The transcriptional regulator MraZ from the Parcubacteria group presented a mixed chemical problem. Its binding site combined helices, strands and loops, with aromatic and aliphatic side chains lying among charged ones. A binder had to cover the nonpolar surface without stranding polar groups away from water.

Target sequence: MFIGEYQHNIDPKKRLALPSKFRKELGRRVVVTRGKDRCLQLFPHKTWLSISEEVKKLGHVESDQRYARFTFSGASEIEIDSIGRILIPEFLREFADLKNPIIITGVHDRVEIWNALSWSSYRKRLESEYA

Starting binder, a nanobody: QVQLVESGGGLVQPGGSLRLSCAASRSLESFVLLGWYRQAPGKERESVASHLFNGIPLYADSVKGRFTISRDNAKNTVYLQMNSLKPEDTAVYYCTTISFGTGERSWGQGTQVTVSS

This is the structural model for those sequences.
């Protein structure tokens, strides 16, 4: 398992470069979703498809289909451009309060995107709980 | 390659309870989805319960209110608590996972659950 923190900036056109070591595993299409603690989570498109198929199987009855729509609201499919940047939709940037600097971190098998202050506060809380 | 080993199946009378366990060869945080499927004789394998990456449990309508999926990250183990069992719950139950990076699904060997008077 490999975990790393990277600090990047959103450029004036609101694009965020992803760490090069994450790009091959992510592929060219990704899905960004709301994460816990107001972070964003980034999934490879193929991983998101697998999750979506499972939710669809459980949502074949009316009540489960409404739950699936609620669960996926705000999830956005985006492409990584030729130089490894993504454009995160405005409502997700607002949800995570994305301001420079941005923290991009690998957490086991997923990628998270954080406001640097939020990440610092979250990490300090974890350290005090596990100290 | 992920290995998944189910246990806890058996014979039980209608109205009874069983708890299935699934030991994973990796940390459960390596998976974006942890779940249980079942396959009754002559039927297709169907999804029963899933635990999503964000902690949201999903259940098939046929088991809602009777089955509870849970996990123990320290033991790398996923559980399915099955209460108020009915003969139609008779099936081989399979543990399943979806990996974050590959999106690939893995399956356990299955454990038999038989509900009969």
């Amino acid at each position: 398992m490999f975990i790393g923190e990277y600090q990047h900036n959103i450029d004036p056109k609101k694009r965020l470069a992803l760490p090069s070591k994450f790009r091959k595993e992510l592929g060219r299409r990704v899905v960004v979703t709301r994460g816990k603690d107001r972070c964003l989570q980034l999934f490879p498109h193929k991983t998101w498809l697998s999750i979506s198929e499972e939710v669809k199987k459980l949502g074949h009855v009316e009540s489960d289909q409404r739950y699936a729509r609620f669960t996926f609201s705000g999830a956005s499919e985006i492409e990584i451009d030729s130089i490894g940047r993504i454009l995160i939709p405005e409502f997700l940037r607002e949800f995570a309060d994305l301001k420079n600097p941005i923290i991009i971190t690998g957490v086991h098998d997923r990628v998270e995107i954080w406001n640097a202050l939020s990440w610092s506060s979250y990490r300090k809380r974890l350290e005090s709980e596990y100290a | 390659q992920v290995q998944l080993v189910e246990s806890g199946g058996g014979l039980v009378q209608p109205g009874g309870s069983l708890r299935l366990s699934c030991a994973a060869s990796r940390s459960l945080e390596s998976f974006v989805l942890l779940g249980w499927y079942r396959q009754a004789p002559g039927k297709e394998r169907e999804s029963v319960a899933s635990h999503l990456f964000n902690g949201i449990p999903l259940y098939a309508d046929s088991v809602k209110g009777r089955f509870t999926i849970s996990r123990d990250n320290a033991k790398n183990t996923v559980y399915l608590q099955m209460n108020s069992l009915k003969p139609e719950d008779t099936a081989v139950y399979y543990c399943t996972t979806i990996s974050f990076g590959t999106g690939e699904r893995s399956w356990g060997q299955g454990t038999q659950v038989t509900v009969s008077s």

Residues are numbered sequentially along each chain, not by an antibody scheme. All complexes were modelled, and every binding outcome is a prediction rather than a measurement. Each step was compared with the parent sequence, the best design up to that point.

## Step 1: Phe53 and Phe100

The binder changes were phenylalanine 53 to methionine in CDR2 and phenylalanine 100 to methionine in CDR3. Phe53 had rested against target Gln41, Phe43, Trp48 and Ile51, and Phe100 against target Phe43, Pro44, Asp109 and Arg110. Predicted binding trailed that of the parent sequence. No reliable complex emerged, perhaps because flexible chains filled these sites less well than rings.

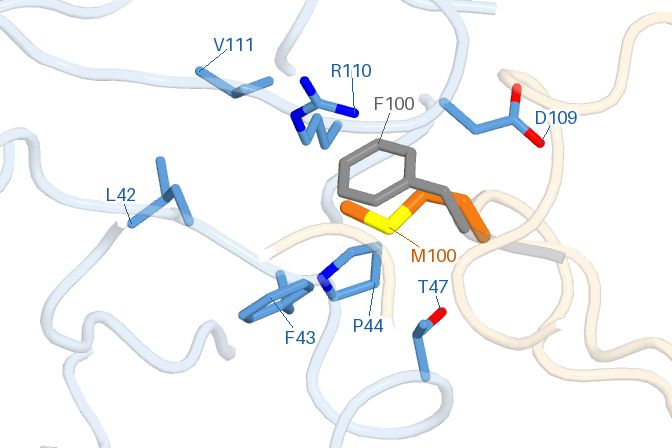
Phenylalanine 100 to methionine near target Phe43, Pro44 and Arg110, with the old side chain gray, the new one orange and target residues blue. The close-ups each come from a single predicted structure, whose polar contacts are dashed; only those that persist from model to model count as bonds in the text.

## Step 2: Ser50 and Tyr59

In CDR2, serine 50 to glutamate accompanied tyrosine 59 to serine. Binder Ser50 had hydrogen-bonded to target Glu54, while Tyr59 grazed target Leu58 and Asp64. Binding was expected to decrease. The variant's placement was uncertain, but a new carboxylate beside target Glu54 could have been repelled.

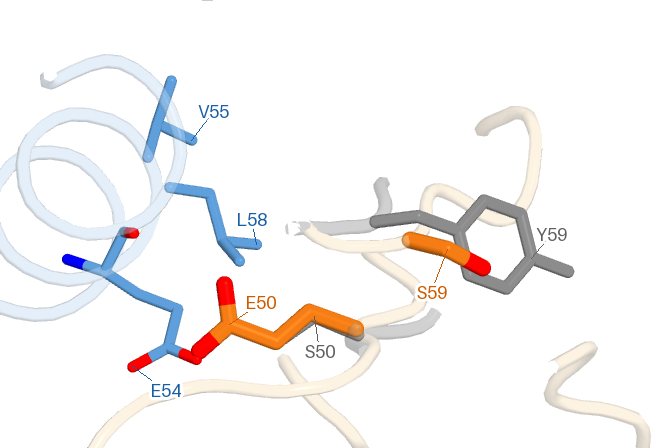
Serine 50 to glutamate and tyrosine 59 to serine, laid onto the parent's pose near target Glu54, Val55 and Leu58.

## Step 3: Ser30 and Phe53

Serine 30 to arginine altered a CDR1 residue that brushed target Asp109, and phenylalanine 53 to asparagine replaced the ring beside target Phe43 and Ile51. Modelled binding weakened, with no dependable pose. A small amide was plausibly a poor match for that hydrophobic patch.

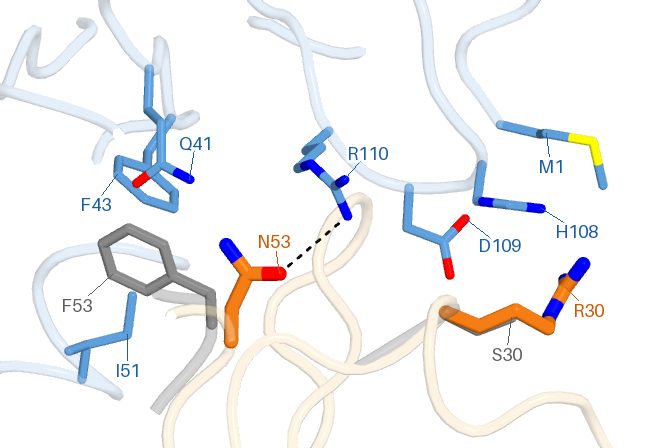
Phenylalanine 53 to asparagine and serine 30 to arginine near target Phe43, Ile51 and Asp109.

## Step 4: Phe100 and Gly103

Phenylalanine 100 to leucine, beside target Phe43 and Pro44, came with glycine 103 to phenylalanine, whose original backbone had hydrogen-bonded to target Thr47 and Ser50. The pair reduced predicted affinity. Although the geometry was unresolved, a ring at 103 may have crowded the target helix.

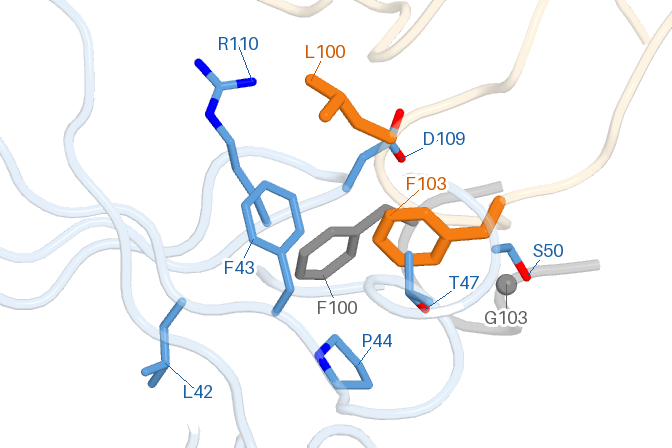
Phenylalanine 100 to leucine and glycine 103 to phenylalanine near target Phe43, Thr47 and Ser50.

## Step 5: Ser30 and Phe100

Serine 30 to glycine, at the edge of target Asp109, was combined with phenylalanine 100 to tyrosine, between target Phe43 and Arg110. Predicted binding improved, and the variant became the parent sequence.

Binder Gly30 made no persistent contact. Tyr100 kept the ring's packing and the backbone hydrogen bond to target Thr47, reached target Phe2, and hydrogen-bonded to the backbone of target Leu42. Its hydroxyl probably helped by finding a polar partner, though neither change was tested alone.

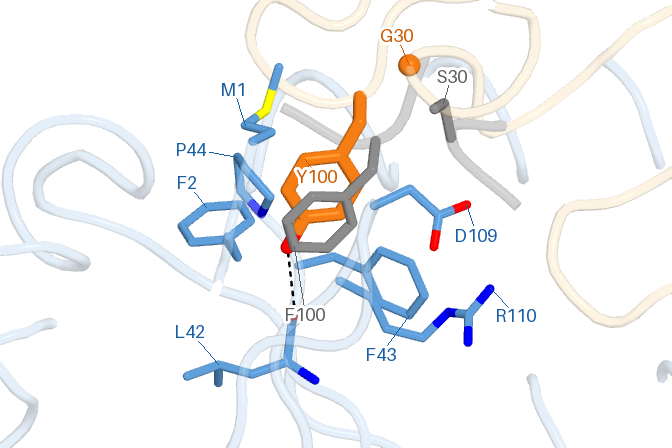
Phenylalanine 100 to tyrosine and serine 30 to glycine near target Phe2, Leu42 and Asp109.

## Step 6: Tyr100 and Gly101

Tyrosine 100 to asparagine removed the newly installed ring, while glycine 101 to tryptophan enlarged a neighbor that skimmed target Glu25, Pro44 and Thr47. Predicted binding resembled that of the parent sequence, which was retained. Binder Asn100 lost the Leu42 bond and much of the packing, but Trp101 lay against target Phe2, Glu25 and Asp109, possibly compensating.

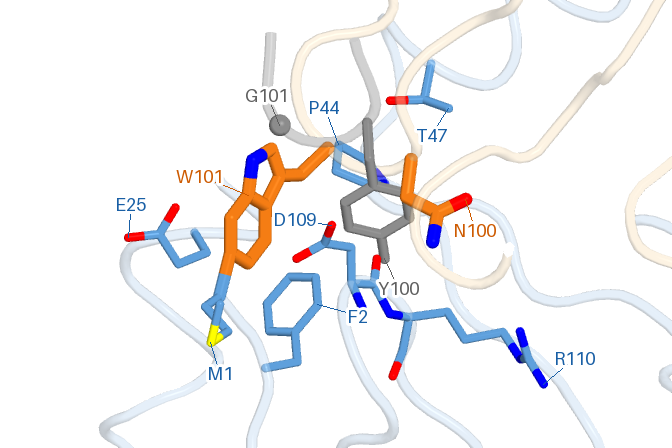
Tyrosine 100 to asparagine and glycine 101 to tryptophan near target Phe2, Glu25 and Asp109.

## Step 7: Val32 and Leu33

In CDR1, valine 32 to tyrosine accompanied leucine 33 to asparagine. Binder Val32 had packed against target Thr47 and Ile51, and Leu33 against target Glu54. Binding was expected to fall sharply. No trustworthy pose was found; excess bulk at 32 or lost nonpolar surface at 33 could have been responsible.

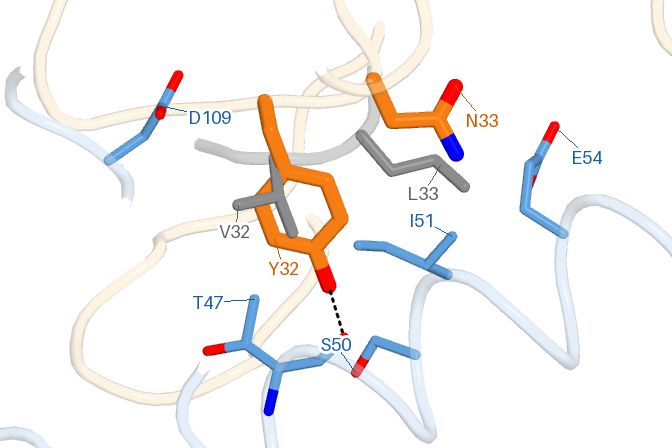
Valine 32 to tyrosine and leucine 33 to asparagine near target Thr47, Ile51 and Glu54.

## Step 8: Ile56 and Tyr100

Isoleucine 56 to alanine shortened a CDR2 side chain touching target Tyr67, and tyrosine 100 to phenylalanine removed the hydroxyl bonded to target Leu42. Modelled binding weakened, leaving the complex poorly defined. Either loss could have contributed.

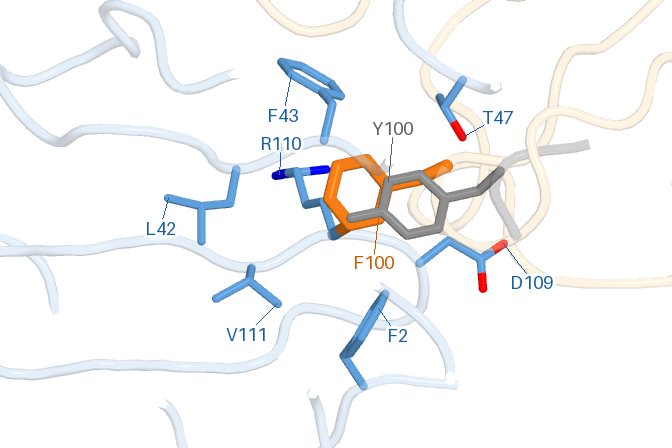
Tyrosine 100 to phenylalanine near target Leu42, Phe43 and Val111.

## Step 9: Leu33 and Thr102

Leucine 33 to tyrosine, against target Glu54, was paired with threonine 102 to leucine, in slight contact with target Lys46 and Thr47. These changes lowered predicted affinity.

Binder Tyr33 gained a hydrogen bond to Glu54, while Leu102 stayed peripheral. However, binder Ser47 and Ser50 lost their bonds to Glu54, and Gly103 lost its bond to target Ser50. The larger ring may have disturbed the fit along the helix.

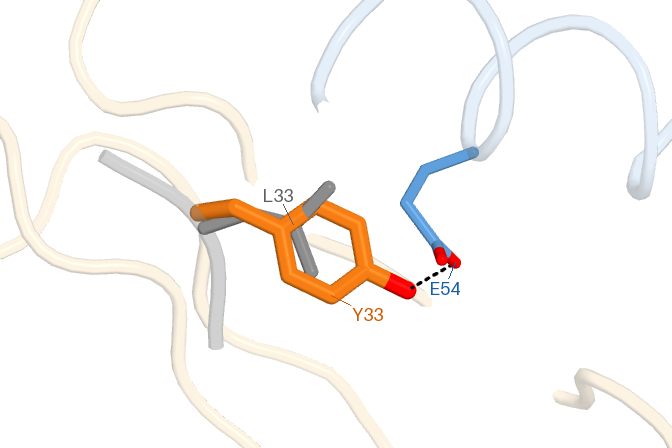
Leucine 33 to tyrosine beside target Glu54.

## Step 10: Leu52 and Tyr100

Leucine 52 to isoleucine shifted the branching of a CDR2 residue touching target Val55, and tyrosine 100 to histidine shrank the ring bonded to target Leu42. Predicted binding worsened. Without a credible pose, contacts could not explain the result.

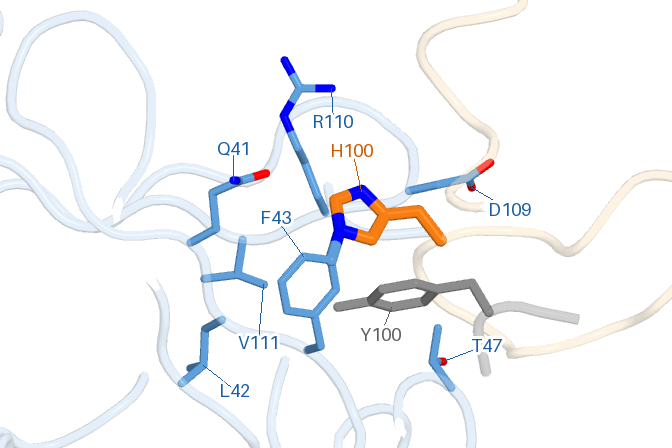
Tyrosine 100 to histidine near target Leu42, Phe43 and Arg110.

## Step 11: Pro57 and Gly101

Proline 57 to alanine altered a CDR2 residue with no lasting target contact, and glycine 101 to alanine added a methyl group near target Pro44 and Thr47. Predicted binding surpassed that of the parent sequence, and both changes were carried forward.

Binder Ala57 remained out of contact, Ala101 lightly touched target Phe2, Pro44, Thr47 and Asp109, and Phe53 regained packing against target Gln41. These modest differences left the cause unclear, although proline and glycine both strongly influence loop shape.

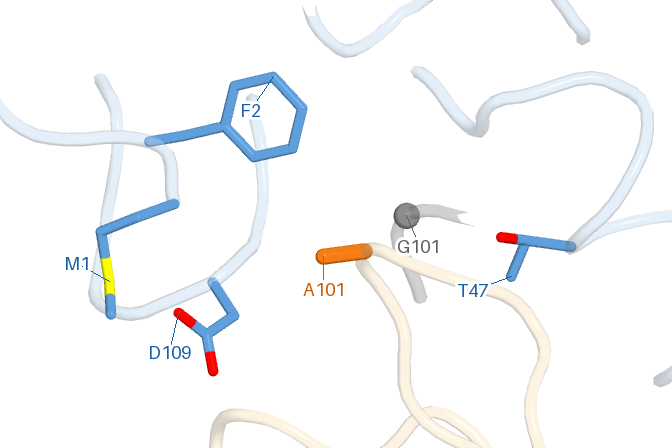
Glycine 101 to alanine near target Phe2, Thr47 and Asp109.

## Step 12: Ser99 and Tyr100

Serine 99 to lysine, at the fringe of target Thr47, accompanied tyrosine 100 to leucine. Tyr100 by now hydrogen-bonded to the backbones of target Leu42 and Val111. Binding was expected to stay level, so the parent sequence stood.

Binder Lys99 remained marginal, and Leu100 lost those bonds while still touching target Phe2 and Asp109. New hydrogen bonds from binder Asn54 to target Lys36 and Gln41 may have offset the loss.

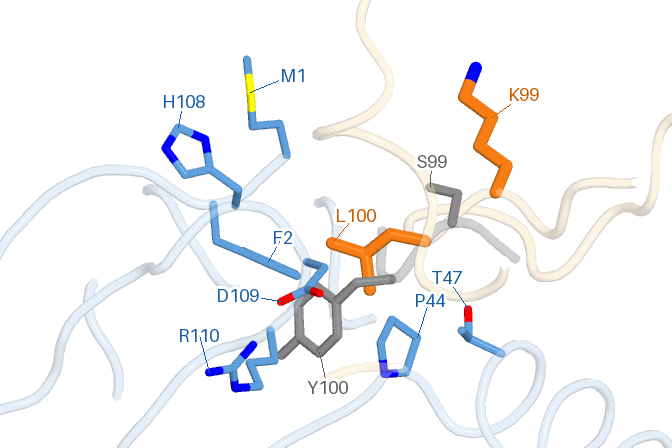
Tyrosine 100 to leucine and serine 99 to lysine near target Phe2, Thr47 and Asp109.

## Step 13: Val32 and Tyr100

Valine 32 to aspartate replaced a residue nestled against target Phe43, Thr47 and Ile51, while tyrosine 100 to tryptophan enlarged the ring beside target Leu42 and Val111. Modelled binding weakened greatly.

Binder Trp100 kept most of the packing but neither hydrogen bond to those backbones. Asp32 gave up its nonpolar contacts and sat near the like charge of target Asp109, a probable penalty.

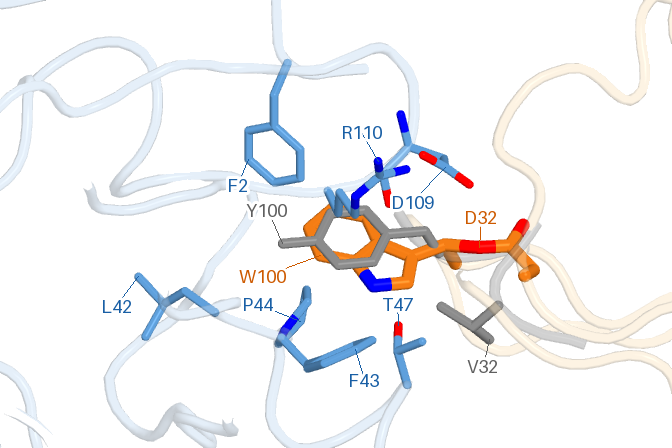
Tyrosine 100 to tryptophan and valine 32 to aspartate near target Phe43, Thr47 and Asp109.

## Step 14: Tyr100 and Gly103

Tyrosine 100 to isoleucine removed the ring beside target Phe43, and glycine 103 to threonine added a side chain where the backbone met target Thr47 and Ser50. The combination reduced predicted affinity.

Binder Ile100 touched target Phe2, His108 and Asp109 but lost the tyrosine's side-chain bonds. Thr103 met target Lys46 and forfeited its backbone bonds. Elsewhere, binder Phe53 left target Trp48, and Asn54 reached target Tyr67. As in step 4, position 103 may have lacked room.

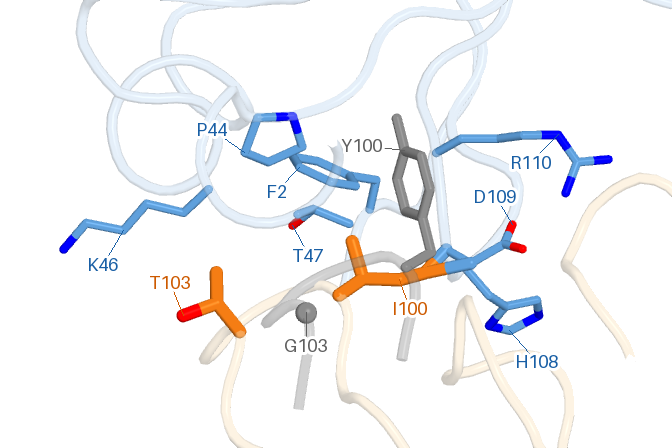
Tyrosine 100 to isoleucine and glycine 103 to threonine near target Phe2, Lys46 and Thr47.

## Step 15: Asn54 and Arg105

Asparagine 54 to glycine in CDR2 came with arginine 105 to lysine in CDR3. Binder Asn54 had hydrogen-bonded to target Thr71, and Arg105 had formed a salt bridge with target Glu54, close to the like-charged target Lys57. Predicted binding improved greatly, and both changes were kept.

Binder Lys105 preserved both charge interactions, while the Gly54 backbone bonded to target Lys36. Binder Glu29 gained a backbone-to-backbone bond with target Asp109, Tyr37 packed against target Lys57, and Ile98 against target Glu54. Binder Ser47 and Ser50 lost their Glu54 bonds, which therefore seemed dispensable. Glycine may have let the interface resettle, but neither change was isolated.

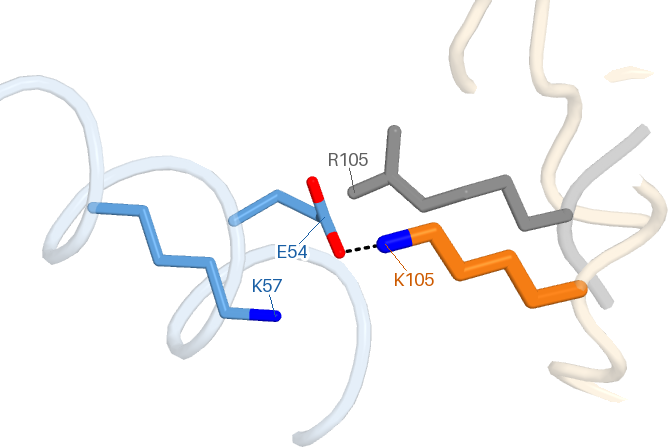
Arginine 105 to lysine beside target Glu54 and Lys57.

## The resulting design

The step 15 variant was the best overall, with a confidently modelled interface and far stronger predicted binding than the start. It carried Gly30, Gly54, Ala57, Tyr100, Ala101 and Lys105.

Final sequence: QVQLVESGGGLVQPGGSLRLSCAASRSLEGFVLLGWYRQAPGKERESVASHLFGGIALYADSVKGRFTISRDNAKNTVYLQMNSLKPEDTAVYYCTTISYATGEKSWGQGTQVTVSS

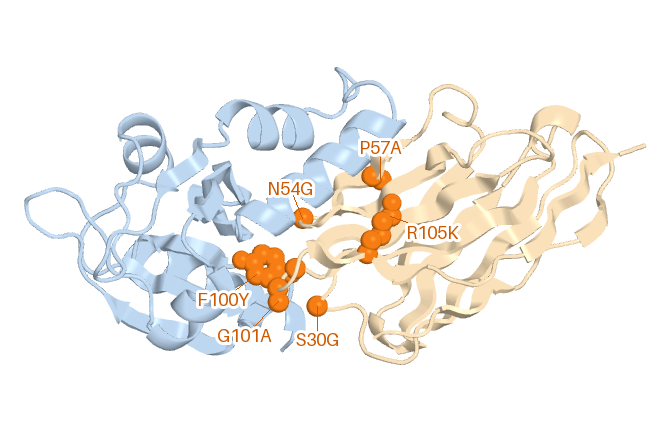
The final complex, with the target pale blue, the binder pale orange and changed side chains as orange spheres.

## What the target wants

Because changes came in pairs, preferences at single positions remained inferences. The predictions favored a compact nonpolar residue at binder position 32 and an aromatic ring at 53, both against target Phe43 and Ile51, supported by aliphatic side chains at 33, 52 and 56. At 100 they favored tyrosine, which combined packing with hydrogen bonds to the target backbone, although smaller residues were tolerated alongside other changes.

The preferred design had glycine at 54 and 103, where the binder's backbone bonded to the target. It met target Glu54 with a hydrogen bond from framework Tyr37 and a positive charge at 105. The predictions disfavored variants that placed acids near target Glu54 or Asp109, added bulk at 32, 33 or 103, or removed the ring at 53.